# Mutating a minibinder against adenylate kinase

The target was an adenylate kinase from the Parcubacteria group, and the starting design was a three-helix minibinder of 67 residues. All structures and outcomes here are model predictions, so experiments might show different effects on binding.

Target sequence: MRNFIIFGPPGAGKGTQAQKIANEFNLHHLSTGALLREEISRQTEIGQKVQKIMDQGGLVDDSIVNAIVKDKITQNSQGDGFIFDGYPRTMAQAKNLDALLTAKALPLVLNLEVEEKELMERLKLRGQESGRSDDNEKTVKNRLRLYSEQTRPLLDFYARQKRLISVNGQGTIEEVFQLLRNQIK

Starting binder: QGLTEAEADAKADEIISILEAAKESGSEEEFRRTFAELMRFARRELNPDQQDFIYDFILEIQAELAQ

Structure prediction before any mutation:
Amino acid sequence: MRNFIIFGPPGAGKGTQAQKIANEFNLHHLSTGALLREEISRQTEIGQKVQKIMDQGGLVDDSIVNAIVKDKITQNSQGDGFIFDGYPRTMAQAKNLDALLTAKALPLVLNLEVEEKELMERLKLRGQESGRSDDNEKTVKNRLRLYSEQTRPLLDFYARQKRLISVNGQGTIEEVFQLLRNQIK
Amino acid sequence: QGLTEAEADAKADEIISILEAAKESGSEEEFRRTFAELMRFARRELNPDQQDFIYDFILEIQAELAQ
């Protein structure tokens, strides 16, 4: 079993790269957003609870997120592994994930690096349609800052364990995928 | 419907902006009501890829609050 975690800022194409890696290495793409959607659409016990919480204006509790991840790992424990996308997002989640896995199966962490200028340029092209590019720019800068602050402790944690590989996330989908693939093989 | 990845990202950013504005209003009731309405809208009107982006954003907010 080989497991991976992928990080990347908004607009980096992280989900696309995660799916390509999953296909290449026969992994389960574990996207926590997609898992929540699936639980809700299937009306599982957890899905019904989450839908009720959100319909009342509440946020999904961390214990629910951890339970969904644990269940998915357990259901697929006989496969070739996972690529985790959007989990962990906190140090507590990172430690929970490592506790669910054996020492041989601890994930290798793949980090997509994209310069702020490049991300802002991509967003300038999208924002041309809406008319108020300075408002969009401020919102996007706030998301990028929050992402960076949220992920920095996680990246440090994994780097100290020599589990972190960062690649240049600038370029075409295929160029970035080849960089990631080269690091994994 | 059937949006490109860039269009899906733009829709998610729009929803996030609406939630941020509701939060700035200072009314917890307004935020909760707006959030619930947006989540119902997402389930009815957005495709699976768009819904995944919205749920990822919710999980990002939850993680930030847990810090």

Binder helix 3 made most of the contacts. Its Y55 lay against target G33, L36, R37, I40 and M54, while its D52, D56 and E60 formed salt bridges with target R37, R89 and R143, respectively. Helix 2 covered the target's M54–L59 stretch, with binder R40 and R43 reaching target D55. Helix 1 contributed a salt bridge from D9 to target R126.

Each step applied mutations to the baseline, meaning the best design so far.

## Step 1. E5K+D13E

Judged against the starting baseline, the predicted hold of E5K+D13E on the target was neither firmer nor looser. Binder position 5, on helix 1, made no steady contact with either charge. The longer E13 formed a salt bridge with target R126, which D13 had only grazed, but brought no evident benefit. The baseline was unchanged.

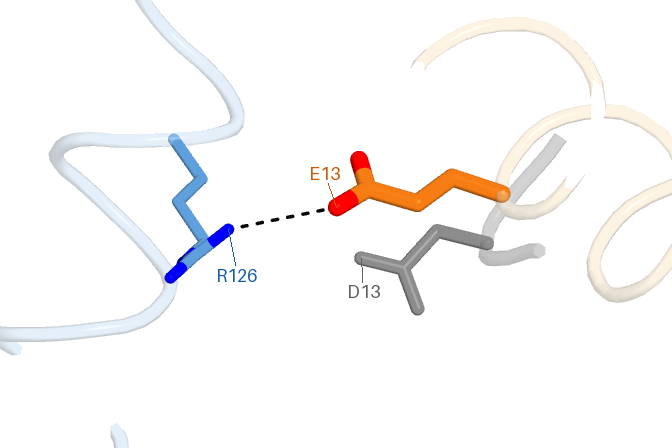
D13E near target R126, with the old binder laid onto the new pose, the old side chain gray, the new one orange and target residues blue. Each close-up shows one of several predicted models, with close polar atoms joined by dashes; the text counts only contacts that most of the models share.

## Step 2. E20L+F35Y+A66K

With E20L+F35Y+A66K, predicted affinity increased relative to the baseline. On binder helix 1, L20 packed against target T139 and R143, where the glutamate had hardly reached T139. At the end of helix 3, K66 gained a salt bridge to target D62 and a hydrogen bond to the target's V60 backbone. On helix 2, Y35 kept target M54 and G57 but lost L59. The added packing and charge pairing plausibly helped, though neither was tested alone. This became the baseline.

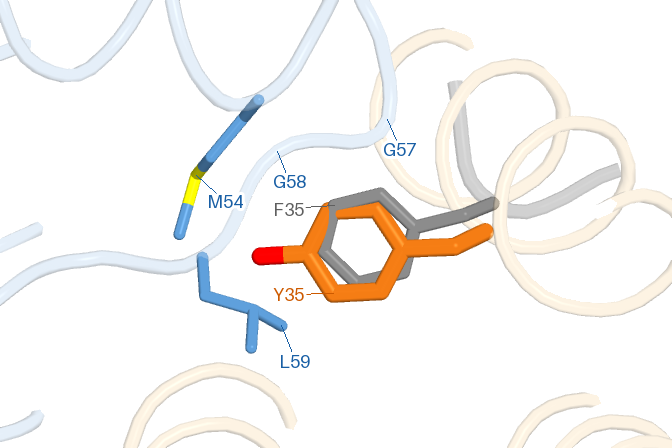
F35Y beside target M54, G57, G58 and L59.

## Step 3. A36M+E64K

A36M+E64K was predicted to make a poorer interface than the baseline. Binder K64 replaced a like-charge approach to target E149 with a salt bridge, which looked favorable. However, the larger M36 spread from target D55 onto Q56 and G57, and binder R40 lost its contacts with D55. Methionine may have crowded that edge of the site. Neither mutation was kept.

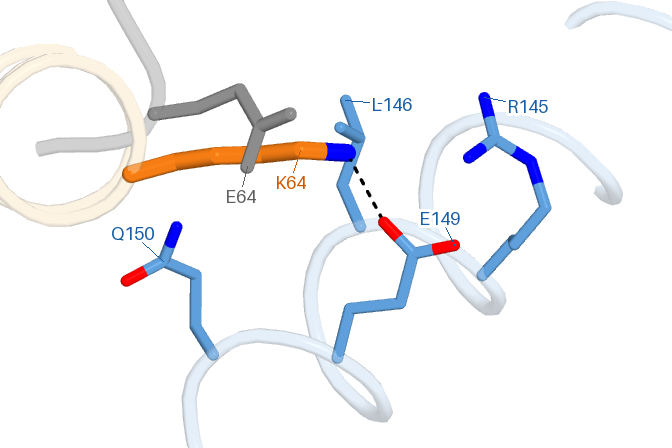
E64K beside target R145, L146, E149 and Q150.

## Step 4. M39T+R43Y+D56E

Relative to the baseline, M39T+R43Y+D56E made the modelled interaction weaker. Binder T39 still touched target M54, but Y43 traded the salt bridge with target D55 for packing on I40. Binder E56 kept its pairing with target R89 and added K14, while also approaching the negatively charged D85. The lost bridge or the new repulsion could have been responsible. The baseline stood.

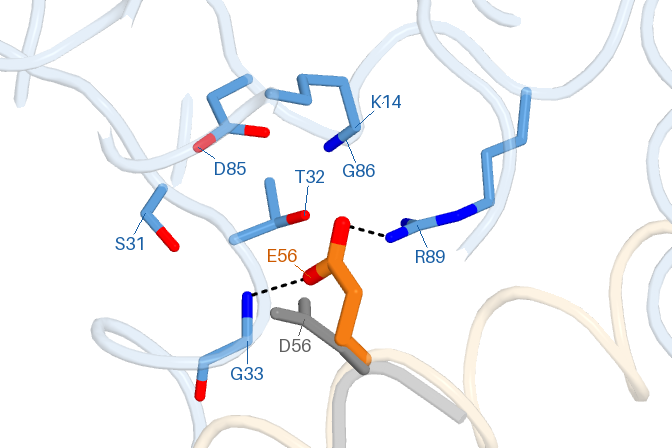
D56E among target K14, S31, T32, G33, D85, G86 and R89.

## Step 5. Y35L+M39S

The predicted hold of Y35L+M39S was firmer than the baseline's. Both helix 2 side chains became smaller. Binder L35 gave up target M54 but retained G57, while S39 stayed against M54 and added a hydrogen bond to target D55. Binder A36 also reached target Q56, so less bulk may have let the helix settle more closely. Both mutations were carried forward.

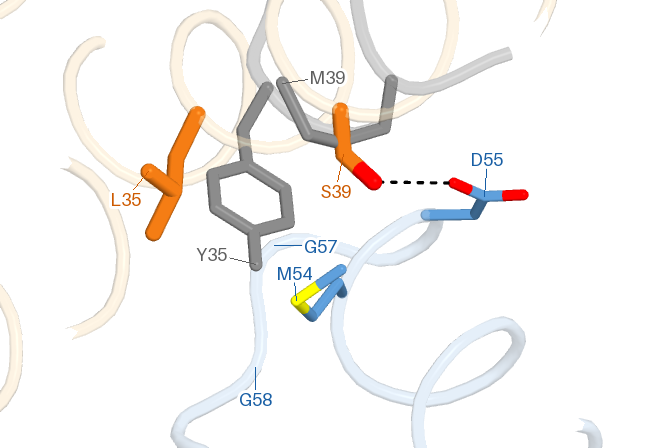
Y35L and M39S beside target M54, D55, G57 and G58.

## Step 6. K23Y+E64A

K23Y+E64A increased predicted affinity over the baseline. Binder K23, on helix 1, had only brushed target L146, whereas Y23 packed against it, as suits an aromatic ring meeting a nonpolar side chain. Binder A64 kept contact with the same leucine and removed the negative charge near target E149. Lysine had also removed that repulsion in step 3 without an overall gain, although A36M accompanied it, so the credit could not be divided. The pair joined the baseline.

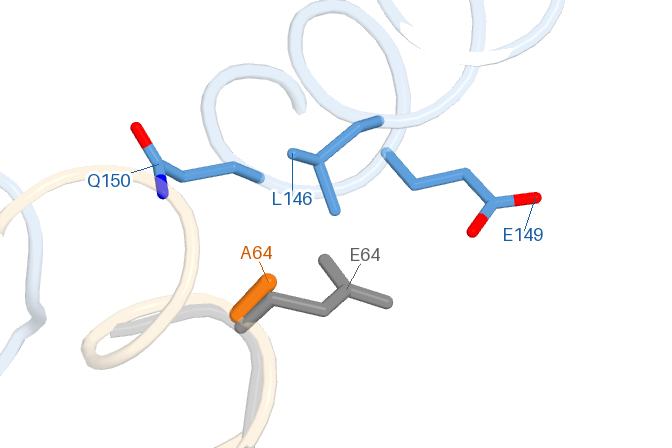
E64A beside target L146, E149 and Q150.

## Step 7. R32K+A36G

The computed interface of R32K+A36G was about as good as the baseline's. Binder K32 rested on target G57 as the arginine had. Without a methyl group, binder G36 lost the packing on target D55 and Q56 and made only glancing contacts, which suggested that this packing contributed little. The baseline was retained.

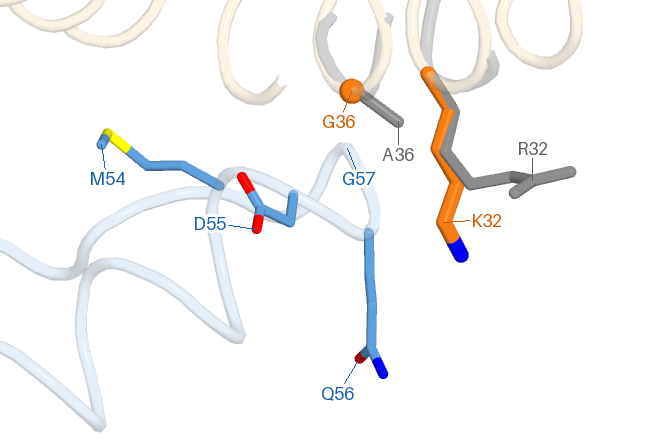
A36G and R32K beside target M54, D55, Q56 and G57.

## Step 8. Y55Q+F57I

Y55Q+F57I made the predicted interaction far weaker than the baseline's. Binder Y55 had spanned target G33, L36, R37, I40 and M54, but Q55 reached only G33. Binder I57 still packed on target R143, as F57 had. Loss of the broad ring from a largely nonpolar patch was the likelier cause, though it was not isolated. Both mutations were discarded.

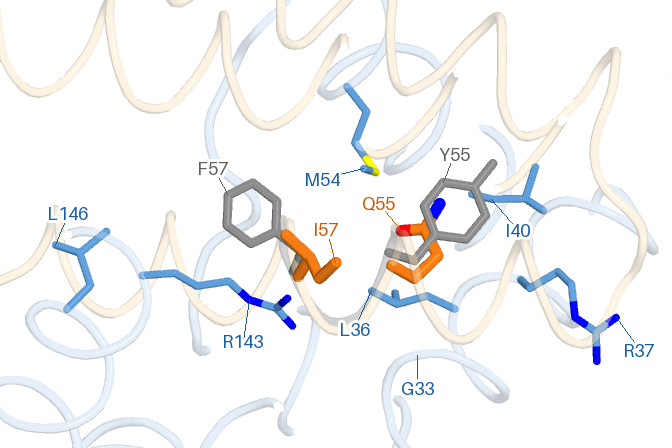
Y55Q and F57I with target G33, L36, R37, I40, M54, R143 and L146.

## Step 9. F53Y+I61N

Against the baseline, the modelled hold of F53Y+I61N was much looser. On binder helix 3, Y53 hydrogen-bonded to target R143, where F53 had packed. The polar N61 scarcely met target L146, against which I61 had rested, and binder E60 lost both its R143 salt bridge and its L146 contact. An amide is a poor partner for leucine, so N61 may have unsettled this region. The baseline did not change.

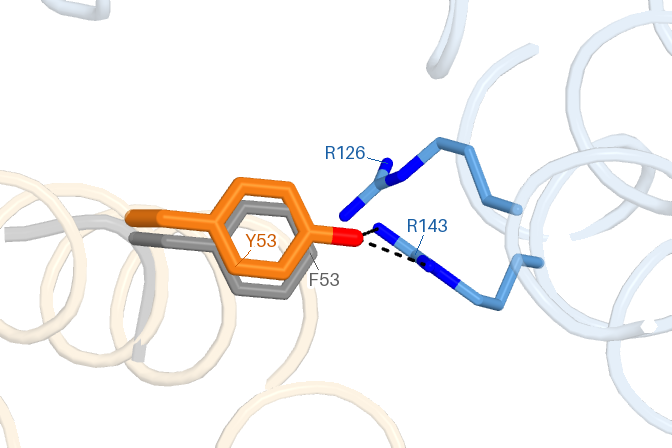
F53Y near target R126 and R143.

## Step 10. D52E+F53Y

With D52E+F53Y, predicted affinity roughly matched the baseline. Binder E52 stayed on target G33 and A34 but lost the salt bridge to R37, which therefore seemed dispensable here. Binder Y53 again hydrogen-bonded to target R143. Its tolerance in this pair pointed toward I61N as the main problem in step 9. Neither mutation was adopted.

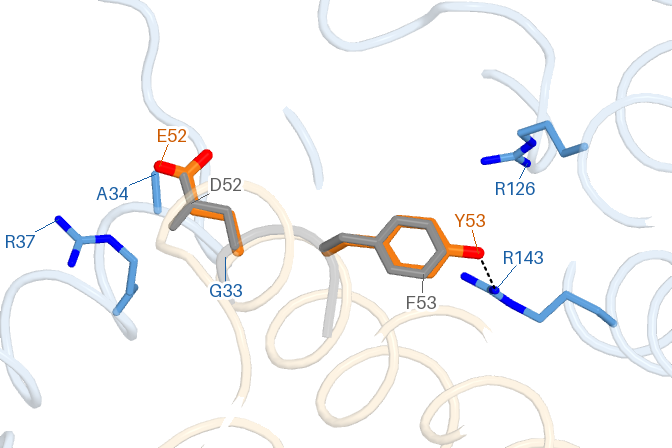
D52E and F53Y with target G33, A34, R37, R126 and R143.

## Step 11. R32N+Q67L

R32N+Q67L gave a predicted interface about equal to the baseline's. The shorter binder N32 only skimmed target G57. At the binder's C-terminus, L67 still packed on target Q150 but could not reproduce the glutamine's hydrogen bonds to the backbone of target R89 and Q150. These peripheral contacts appeared to matter little, and the baseline remained.

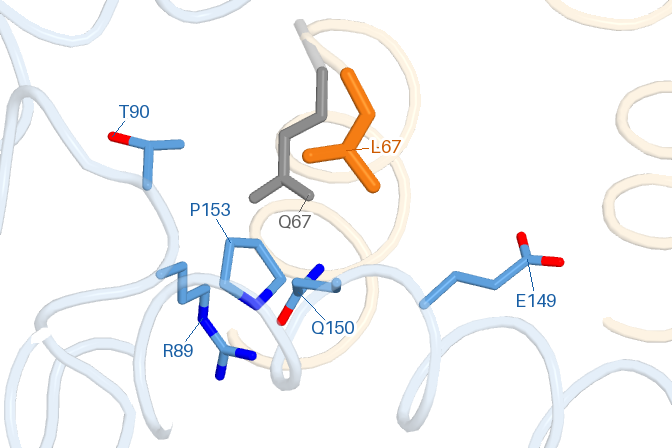
Q67L beside target R89, T90, E149, Q150 and P153.

## Step 12. I16Q+S17A

Relative to the baseline, I16Q+S17A weakened the computed interaction. On binder helix 1, I16 had made no steady target contact, and Q16 only grazed target R143. Binder A17 lost the serine's hydrogen bond and packing with target T139. Elsewhere, binder S39 lost its bond to target D55 and binder I61 left target L146, hinting at a wider shift. The pair was dropped.

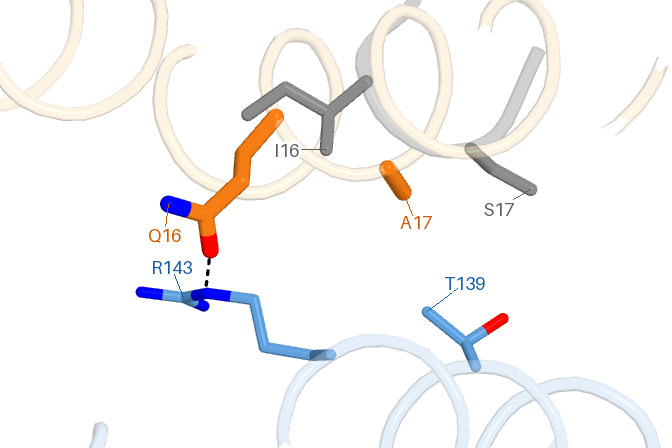
S17A and I16Q near target T139 and R143.

## Step 13. E24R+R43M+L59M

The predicted hold of E24R+R43M+L59M was looser than the baseline's. Binder E24, on helix 1, had paired with target R145, so R24 put like charges together despite packing on N142 and R145. Binder M43 lost the salt bridge to target D55, as Y43 had in step 4. Binder M59 kept target L36 and exchanged T32 for V60. The two broken charge pairs offered the simplest explanation. The baseline stayed in place.

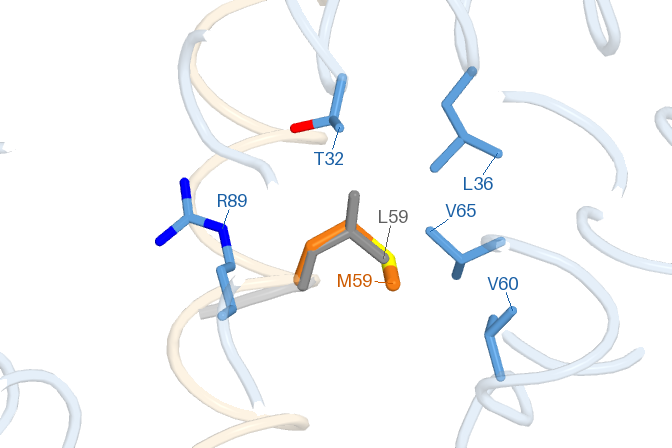
L59M among target T32, L36, V60, V65 and R89.

## Step 14. P48A+L59M

P48A+L59M left predicted affinity about level with the baseline. Binder A48, at the start of helix 3, preserved the proline's packing and backbone hydrogen bond with target R37. Binder M59 kept target T32 and L36 and added V60. Methionine thus seemed acceptable, strengthening suspicion of the charge changes in step 13. Neither mutation was carried forward.

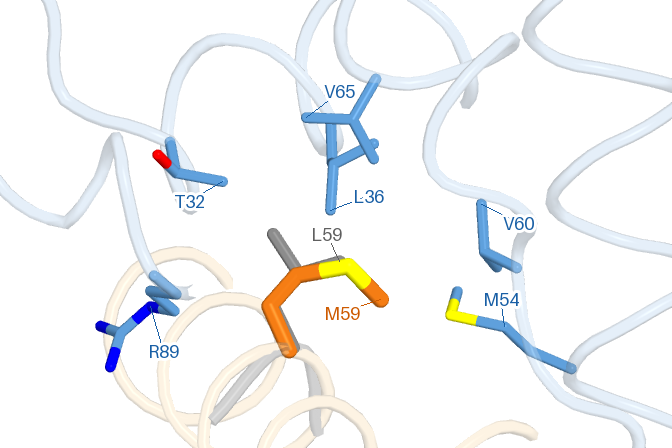
L59M among target T32, L36, M54, V60, V65 and R89.

## Step 15. S17A+E30L+L59M

The modelled interface of S17A+E30L+L59M was comparable to the baseline's. Binder position 30, on helix 2, had no steady target contact before or after, and M59 packed as in step 14. Binder A17 lacked the hydrogen bond to target T139 but this time stayed against it. That made I16Q the stronger suspect in step 12, although its direct contacts did not explain why. The baseline was kept.

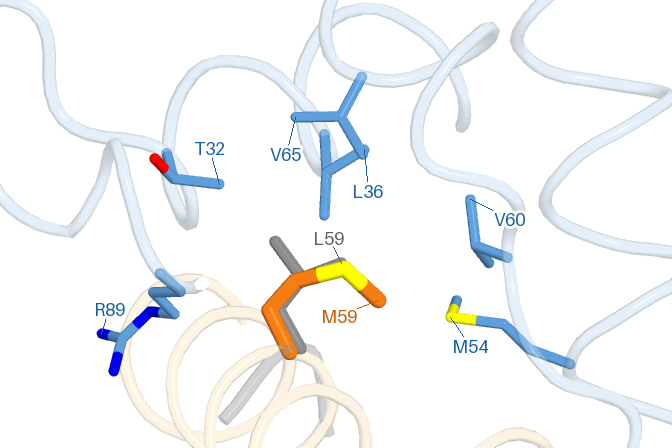
L59M with target T32, L36, M54, V60, V65 and R89.

## The resulting design

The best design came from step 6 and differed from the start by E20L+K23Y+F35L+M39S+E64A+A66K. It was predicted to bind far better than the starting design, with a confidently modelled interface.

Final binder: QGLTEAEADAKADEIISILLAAYESGSEEEFRRTLAELSRFARRELNPDQQDFIYDFILEIQAALKQ

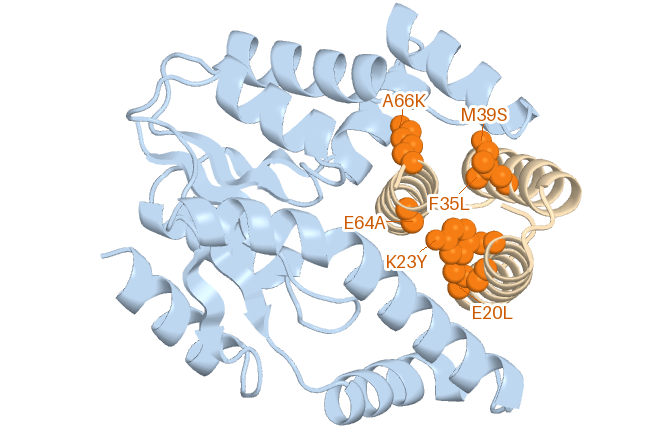
The whole final complex, with the target pale blue, the binder pale orange and side chains that differ from the start shown as orange spheres.

## What this target wants

The predictions favored nonpolar packing on two patches: a broad aromatic at binder position 55 against target L36, I40 and M54, and a hydrophobic residue at 61 against target L146. The two largest losses each included a polar amide at one of these positions. Binder L20, Y23 and A64 extended or preserved the packing around target R143 and L146.

Around those patches, the favored designs had complementary charges, with binder E24, D56 and E60 facing target R145, R89 and R143, and binder R43 and K66 facing target D55 and D62. Along the target's M54–G57 stretch, they had modest side chains: binder L35, a small residue at 36 and a hydrogen-bonding serine at 39. Binder positions 32, 48, 52, 53, 59 and 67 tolerated the substitutions tried in at least one combination.

With the caveat that mutations were always tested in groups, the predictions argued against bulk at binder position 36, removing the positive charge at 43, a positive charge at 24 and glutamine at 16. An extra salt bridge alone was no assurance of better predicted binding.